# Reading the interface of a minibinder against PtsN

The binder covers a hydrophobic patch of strands and helix, bordered by arginines and a glycine-rich loop, on the phosphotransferase IIA-like nitrogen-regulatory protein PtsN from Phyllobacterium. All structures here are computed, and the binding outcomes are judged from those models rather than measured.

Target sequence: MKLADYIKPENVIPNLDVSSKTQVLQAMSASASQLAAVPADTILNALLKRENLGSTGVGQGVALPLTRIAGISRPVAMIARLKQPIDFESIDGKQVDIVFLSLTPDEEPNKHLNVLACVSRKLRAPGVLDQMRAAKDAASLYSCFIEEL

Starting binder sequence: SKKVDRKVDRVVDWMFKHYNEDEIAENLLSIVFQAFLDVDLLTGDNDVDDLEVLEKASKKAQKKVKKIRKEKNQ

Co-folded model of the target and the binder:
């Protein structure tokens, strides 16, 4: 499994100008809608429903909103680096500046665990988050994320 | 291995500490992923197979959901 099979350069937003969790999810849902061919409100409502159960902010400035979406046959992922950190109600109390959004098919959820394993290894890799924060544009940000470890 | 099993237990424990069985059943992939990264970001242990941990934690959580639901329906 390679991350480049899962995420493409057009799935990266290098400088998203938002000021709240809701605005992050709104903006990313609009972009994901075009990639997934699913209405933006459908995506946004599913992400908000998931977020209301408890924040998907996992610490170190990273949030991982993930929801199932009917009508897609493969996972859709997006990366946003925020222009400024925002309150995402993360469990560690820190503001979030990197958001990894995932939409997964309704069917066979366990088939998508290998993609998540790859993402987790990348996010934990020494220096990767620092490189993503220092990247000068979308291409550099994408390259930092998809580079094999 | 014992390292994998310990991490699986930590991930599953995290899931049920923060979410009830119905929330876990409806959002399994999101919650196991969140739990795995929270547990792993705190430990930083790179010696285990992440996919193996995620698969085992997902299965173990599903079994626990079923057990809890049966107990509530009795």
């Amino acid at each position: 499994m390679k991350l480049a099979d899962y995420i493409k350069p057009e799935n990266v937003i290098p400088n998203l100008d938002v000021s709240s969790k809701t605005q992050v999810l709104q903006a990313m849902s609009a972009s994901a809608s075009q990639l997934a061919a699913v209405p933006a409100d459908t995506i946004l409502n599913a992400l908000l429903k998931r977020e209301n159960l408890g924040s998907t902010g996992v610490g170190q400035g990273v949030a991982l909103p993930l929801t199932r979406i009917a009508g897609i046959s493969r996972p859709v992922a997006m990366i946003a680096r925020l222009k400024q950190p925002i309150d995402f109600e993360s469990i560690d109390g820190k503001q979030v500046d990197i958001v990894f959004l995932s939409l997964t098919p309704d069917e066979e959820p366990n088939k998508h665990l290998n993609v998540l394993a790859c993402v987790s290894r990348k996010l934990r890799a020494p220096g990767v988050l620092d490189q993503m924060r220092a990247a000068k544009d979308a291409a550099s940000l994408y390259s930092c994320f998809i580079e094999e470890l | 291995s014992k390292k994998v099993d310990r991490k699986v237990d930590r991930v599953v424990d995290w899931m049920f500490k923060h979410y009830n069985e119905d929330e876990i059943a409806e959002n399994l992939l999101s919650i196991v992923f969140q739990a795995f990264l929270d547990v792993d970001l705190l430990t930083g242990d790179n010696d285990v197979d992440d996919l193996e941990v995620l698969e085992k934690a997902s299965k173990k959580a599903q079994k626990k959901v079923k057990k809890i639901r049966k107990e509530k329906n009795q």

The 74-residue binder lays helix 3 across the patch, with helix 4 alongside. Each mutant is made from and compared with the current lead, the best design so far, beginning with the starting sequence.

## 1. Positions 4 and 46

What follows from V4->T in helix 1 together with N46->D in the loop before helix 4?

Predicted binding is about the same, so the starting design remains the current lead. Position 4 has no steady contact with the target in either form. Binder N46 hydrogen-bonds to target R124, whereas aspartate only grazes that arginine despite its complementary charge.

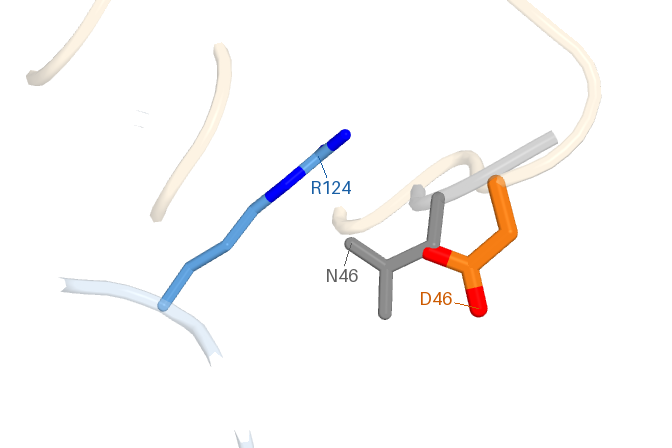
N46->D beside target R124, with the old side chain in gray, the new one in orange and the target in blue. Each close-up shows one of several predicted models, with close polar atoms joined by dashes; a bond that most other predictions lack is treated as absent in the text.

## 2. Position 40

How does the binder fare with D40->T in helix 3?

It is predicted to bind far better and becomes the current lead. Aspartate rests against target R124 and forms a salt bridge with it; threonine keeps only the packing. Binder L29 also gains target H112, while binder L54 loses target L116. These contacts do not readily explain so large a gain, though a neutral side chain may cost less to strip of water.

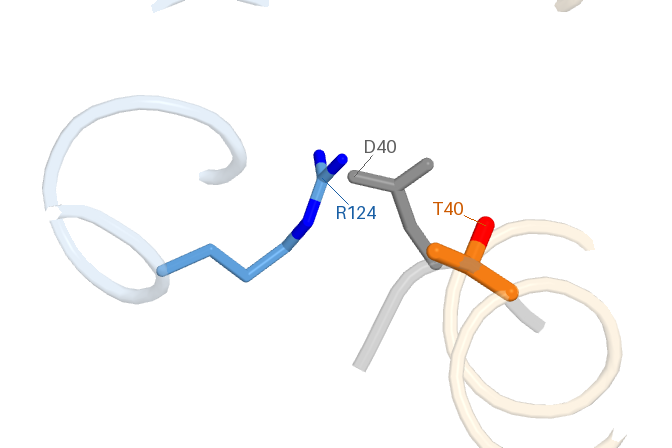
D40->T next to target R124.

## 3. Positions 33 and 36

What happens when helix 3 takes both F33->R and F36->M?

The predicted effect is strongly negative, and the mutant cannot be placed reliably on the target. Binder F33 lies against target L64 and L116, while F36 only skims target S120 and R124. Putting a charge among leucines is a plausible cause, but the two replacements are not tested separately.

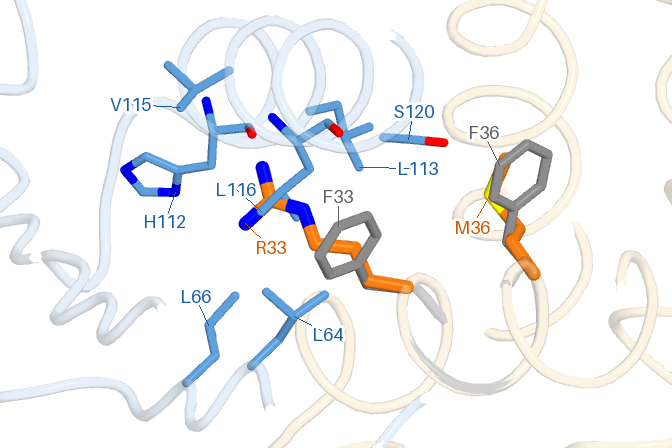
F33->R and F36->M, overlaid on the current lead's pose near target L64, L116 and S120.

## 4. Positions 30 and 33

Is S30->V with F33->W, both in helix 3, expected to change binding?

The pair is expected to hurt greatly. Binder S30 hydrogen-bonds to target R50 and the backbone of target L66; valine touches both but has no hydroxyl for those bonds. Tryptophan keeps the contacts of F33, adding target L66 and a hydrogen bond to the backbone of target L116. The lost serine bonds, the larger ring or both may be responsible.

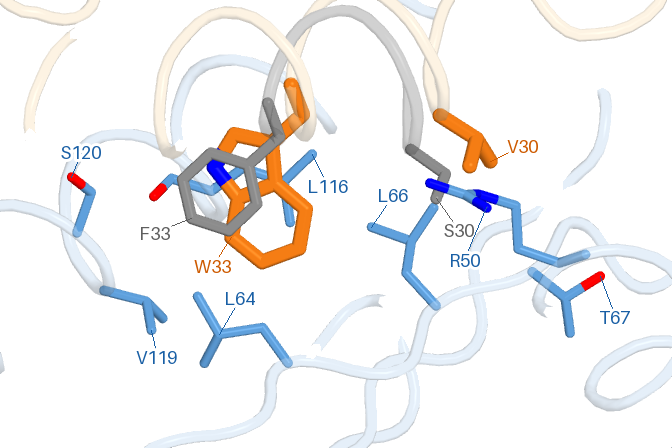
S30->V and F33->W among target R50, L64, L66 and L116.

## 5. Positions 33 and 51

What comes of pairing F33->Y in helix 3 with L51->E in helix 4?

This mutant is a far poorer predicted binder. Tyrosine still meets target L64 and L116. Binder L51 covers target L113, N114 and A117, but glutamate retains only N114. Both replacements bring polar groups to largely nonpolar surfaces, so either could carry the penalty.

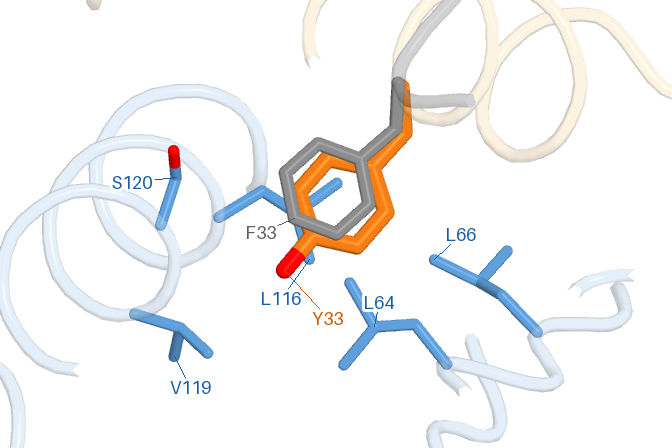
F33->Y with target L64, L66 and L116.

## 6. Positions 36 and 37

How do the neighboring helix 3 replacements F36->L and L37->F turn out?

The mutant is predicted to bind better and takes over as the current lead. Position 36 stays at the fringe of the interface. Binder L37 reaches target V58 and L64, and phenylalanine extends that reach to S120, L123 and R124. Binder L41 also picks up target Q60, and L54 regains target L116. Fuller packing by the ring is the likeliest explanation, although F36->L may contribute.

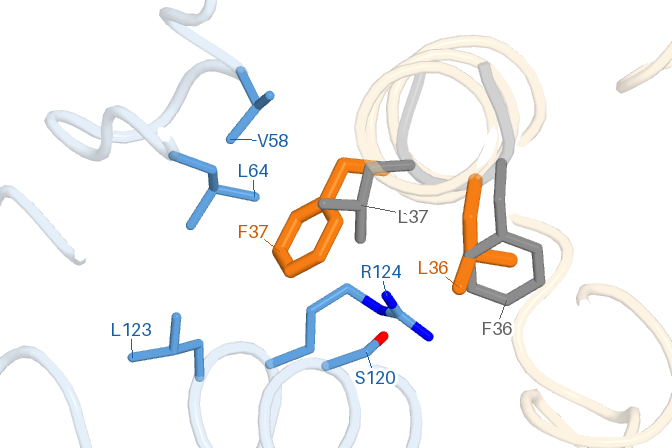
F36->L and L37->F with target V58, L64, S120, L123 and R124.

## 7. Positions 50 and 51

What is the effect of D50->L and L51->Q in helix 4?

The design is predicted to bind far worse, with no dependable bound arrangement. In the current lead, D50 touches target A117, hydrogen-bonds to S120 and forms a salt bridge with R124, while binder L51 lies on target L113, N114 and A117. Leucine cannot supply those polar bonds, and glutamine is less suited to nonpolar packing; either change could matter.

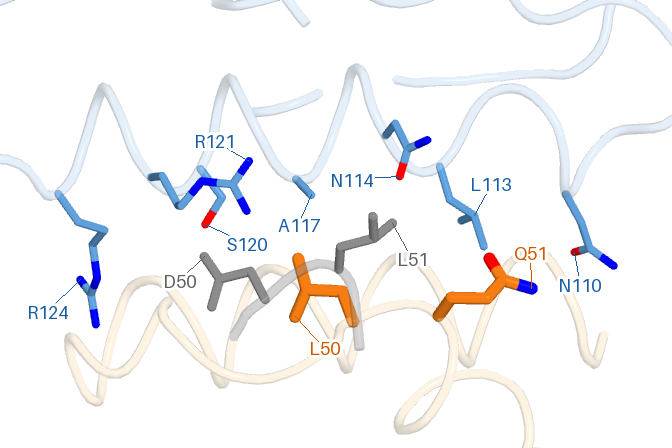
D50->L and L51->Q, overlaid on the current lead's pose near target L113, A117, S120 and R124.

## 8. Positions 27 and 38

Where do N27->Y, in the loop before helix 3, and D38->I, within that helix, leave the design?

The predicted effect is neutral, and neither replacement is kept. Tyrosine preserves the contact with target R50 and adds L53; isoleucine preserves target I91 and adds V58. Meanwhile, binder D50 loses its hydrogen bond to target S120 and binder L51 leaves target A117, which may offset the added packing.

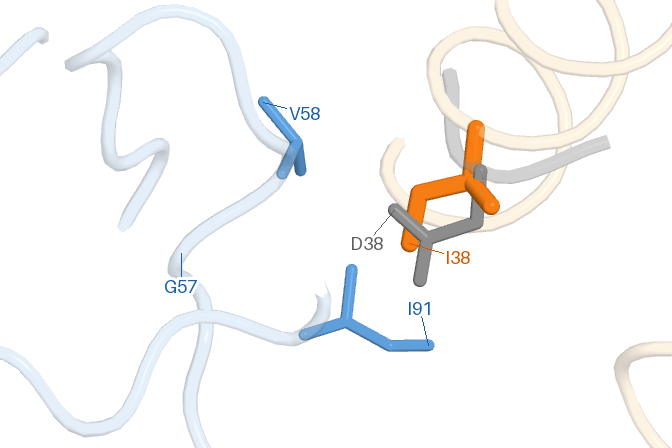
D38->I beside target G57, V58 and I91.

## 9. Position 38

What does D38->I do by itself?

Predicted binding again holds level, and the current lead stands. Isoleucine touches target V58 as well as I91. Binder D50 trades its hydrogen bond with target S120 for a salt bridge with R121. Position 38 seems to accept either an acidic or a hydrophobic side chain.

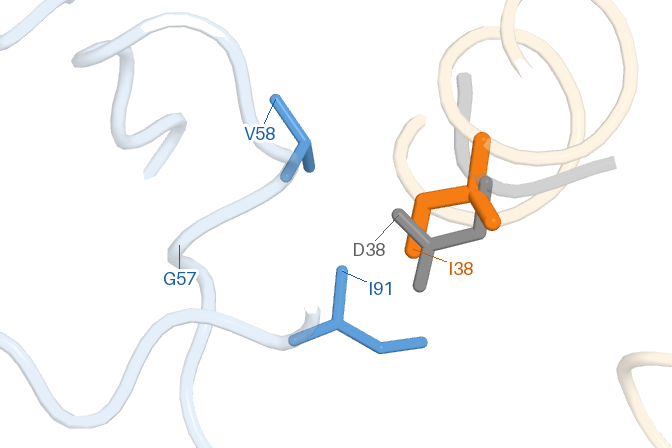
D38->I with target G57, V58 and I91.

## 10. Position 30

How does helix 3 respond to S30->Y alone?

The replacement is expected to hurt severely, and no trustworthy complex emerges. Serine fits against target R50 and L66, hydrogen-bonding to the arginine and to the leucine's backbone. Tyrosine also has a hydroxyl, but carries it at the far end of a bulky ring. Together with the valine mutant, this suggests a site suited to a small polar side chain.

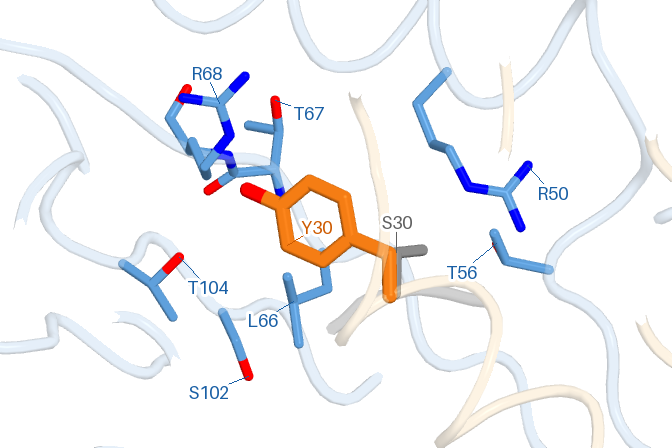
S30->Y, overlaid on the current lead's pose near target R50, L66 and R68.

## 11. Position 23

What happens when E23->D shortens a side chain in helix 2?

The mutant is predicted to bind about as well and is not carried forward. Both acids rest against target L53, so the charge and the contact survive the loss of one methylene group.

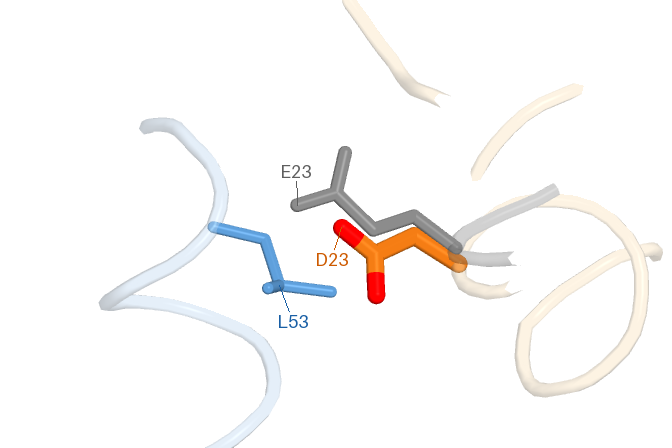
E23->D next to target L53.

## 12. Position 33

What is the result of F33->G in helix 3?

Little change in binding is predicted, and the current lead keeps F33. The ring contacts target L64, L116 and V119, whereas glycine hardly reaches L116. Binder F37 picks up target V119 while losing L123, which may partly compensate. The ring appears dispensable here, so any harm from arginine, tryptophan or tyrosine would more likely come from added polarity or bulk.

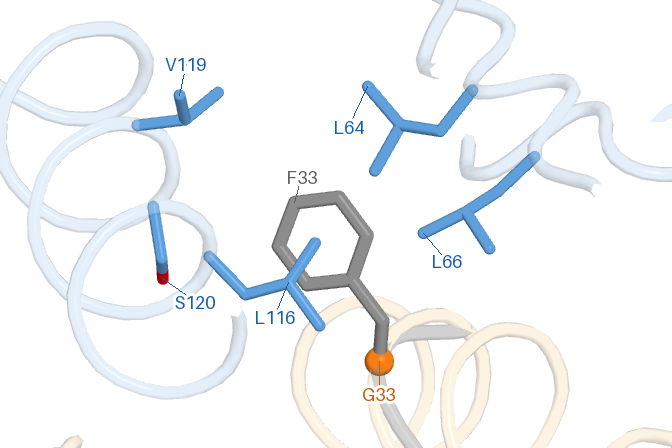
F33->G among target L64, L116 and V119.

## 13. Positions 37 and 51

How does F37->V in helix 3 combine with L51->F in helix 4?

The result is a much poorer predicted binder that sits differently on the target. Binder F37 spans target V58, L64, S120, L123 and R124, but valine holds no steady contact. Position 51 moves from target L113, N114 and A117 to T67 and R68. Losing an anchor at 37, adding bulk at 51 or both could drive the shift.

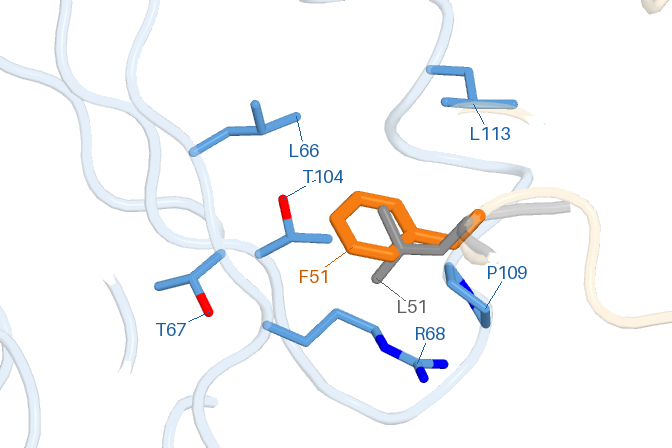
L51->F near target T67, R68 and L113, with the old binder overlaid on the mutant's pose.

## 14. Positions 32 and 40

What do V32->L and T40->S, both in helix 3, do together?

They are expected to help, and this mutant becomes the current lead. Position 32 still only brushes target L113, and serine lies against target R124 as threonine does. Elsewhere, binder W14 gains target I91 and binder F33 gains target F100, while binder S30 loses its bond to the target backbone. The local contacts do not explain the gain or single out either replacement.

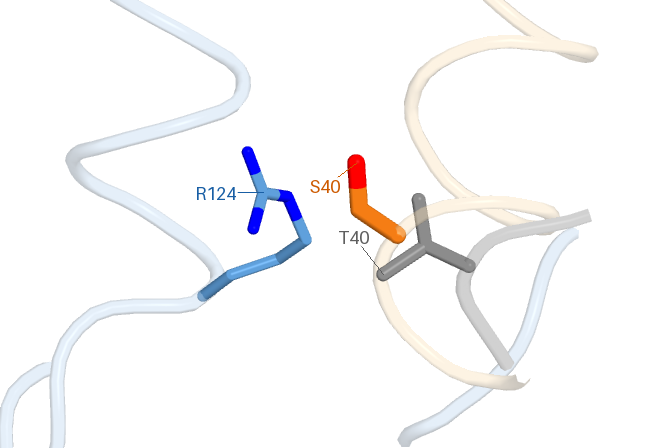
T40->S beside target R124.

## 15. Positions 23 and 50

How does the design fare with E23->M in helix 2 and D50->I in helix 4?

It is predicted to bind much worse, and its placement becomes uncertain. Binder E23 touches target L53, while D50 now forms salt bridges with target R121 and R124, which isoleucine cannot make. Both mutants with a hydrophobic residue at 50 fare badly, suggesting that the acid matters, though each carries a second replacement.

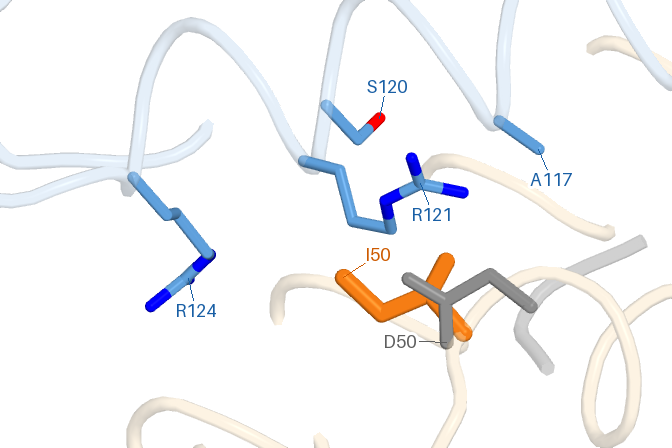
D50->I with target A117, S120, R121 and R124.

## 16. Positions 51 and 58

What follows from L51->V and S58->T along helix 4?

The predicted effect is negligible, so the current lead is unchanged. Valine keeps leucine's contact with target N114 but loses L113. Serine's hydrogen bond to target N110 gives way to glancing contacts between threonine and target N110 and L113. Neither lost interaction appears essential.

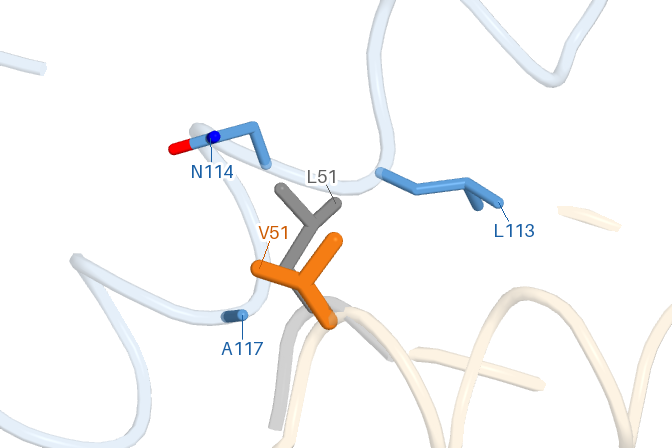
L51->V beside target L113, N114 and A117.

## 17. Positions 37 and 41

What is expected of F37->M with L41->D in helix 3?

This mutant is a poorer predicted binder. Methionine keeps most of the ring's partners but misses target V62. Binder L41 lies against target G59, Q60 and R124, and aspartate exchanges that packing for a hydrogen bond to Q60. Thinner packing at either position could account for the decline.

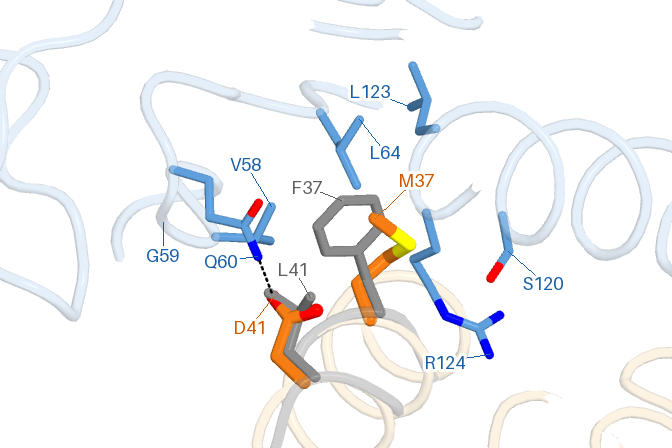
F37->M and L41->D with target V58, Q60, L64 and R124.

## 18. Positions 38 and 41

How do D38->G and L41->F in helix 3 affect the design?

The predicted effect is negative. Binder D38 now touches target V58 and hydrogen-bonds to the backbone of G59, whereas glycine makes only faint contact and may also loosen the helix. Phenylalanine retains leucine's partners and adds target V58, yet binder F33 loses target F100 and binder L36 loses target S120. The cost cannot be assigned to one replacement.

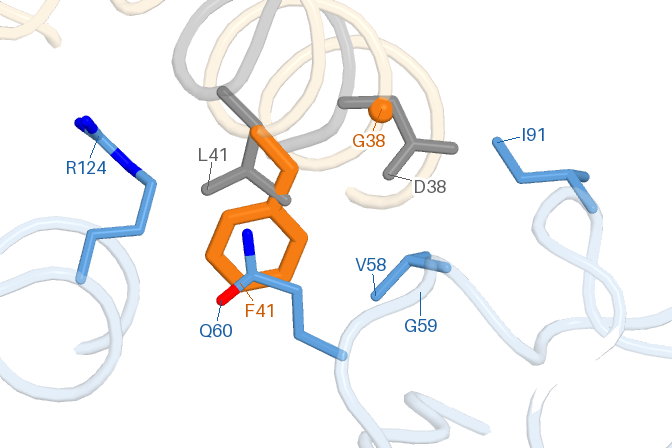
D38->G and L41->F among target V58, G59, Q60, I91 and R124.

## What this target wants from a binder

The best design overall is mutant 14, which is predicted to bind far better than the start. It carries V32->L, F36->L, L37->F and D40->S, the last by way of threonine.

Final binder sequence: SKKVDRKVDRVVDWMFKHYNEDEIAENLLSILFQALFDVSLLTGDNDVDDLEVLEKASKKAQKKVKKIRKEKNQ

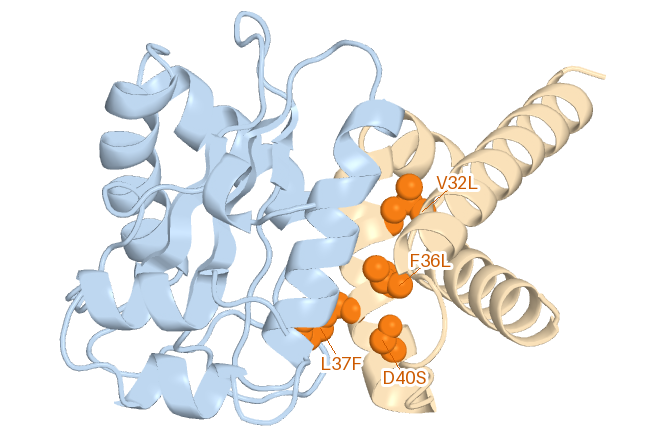
The whole final complex, with the target in pale blue, the binder in pale orange and side chains that differ from the start as orange spheres.

The predictions favor a hydrophobic face on binder helix 3, with L29 against target L66, L113 and L116, a large ring at 37 reaching from target V58 to L123, and leucine at 41 beside the target's glycine-rich loop. Binder F33 shares this face, although glycine is tolerated there.

Around that face, they favor a small hydrogen-bonding serine at 30 by target R50, a small neutral side chain at 40 by target R124, and an acid at 50 between target R121 and R124. Charge pairing depends on position: the aspartate at 40 is better replaced despite its salt bridge. Position 51 accepts leucine or valine, position 23 either acid, and position 38 aspartate or isoleucine.

The predictions argue most directly against a bulky ring at 30. With less certainty, because the replacements come in pairs, they also disfavor charged or larger side chains at 33, smaller ones at 37, glycine at 38, aspartate or phenylalanine at 41, hydrophobic residues at 50, and polar or aromatic ones at 51.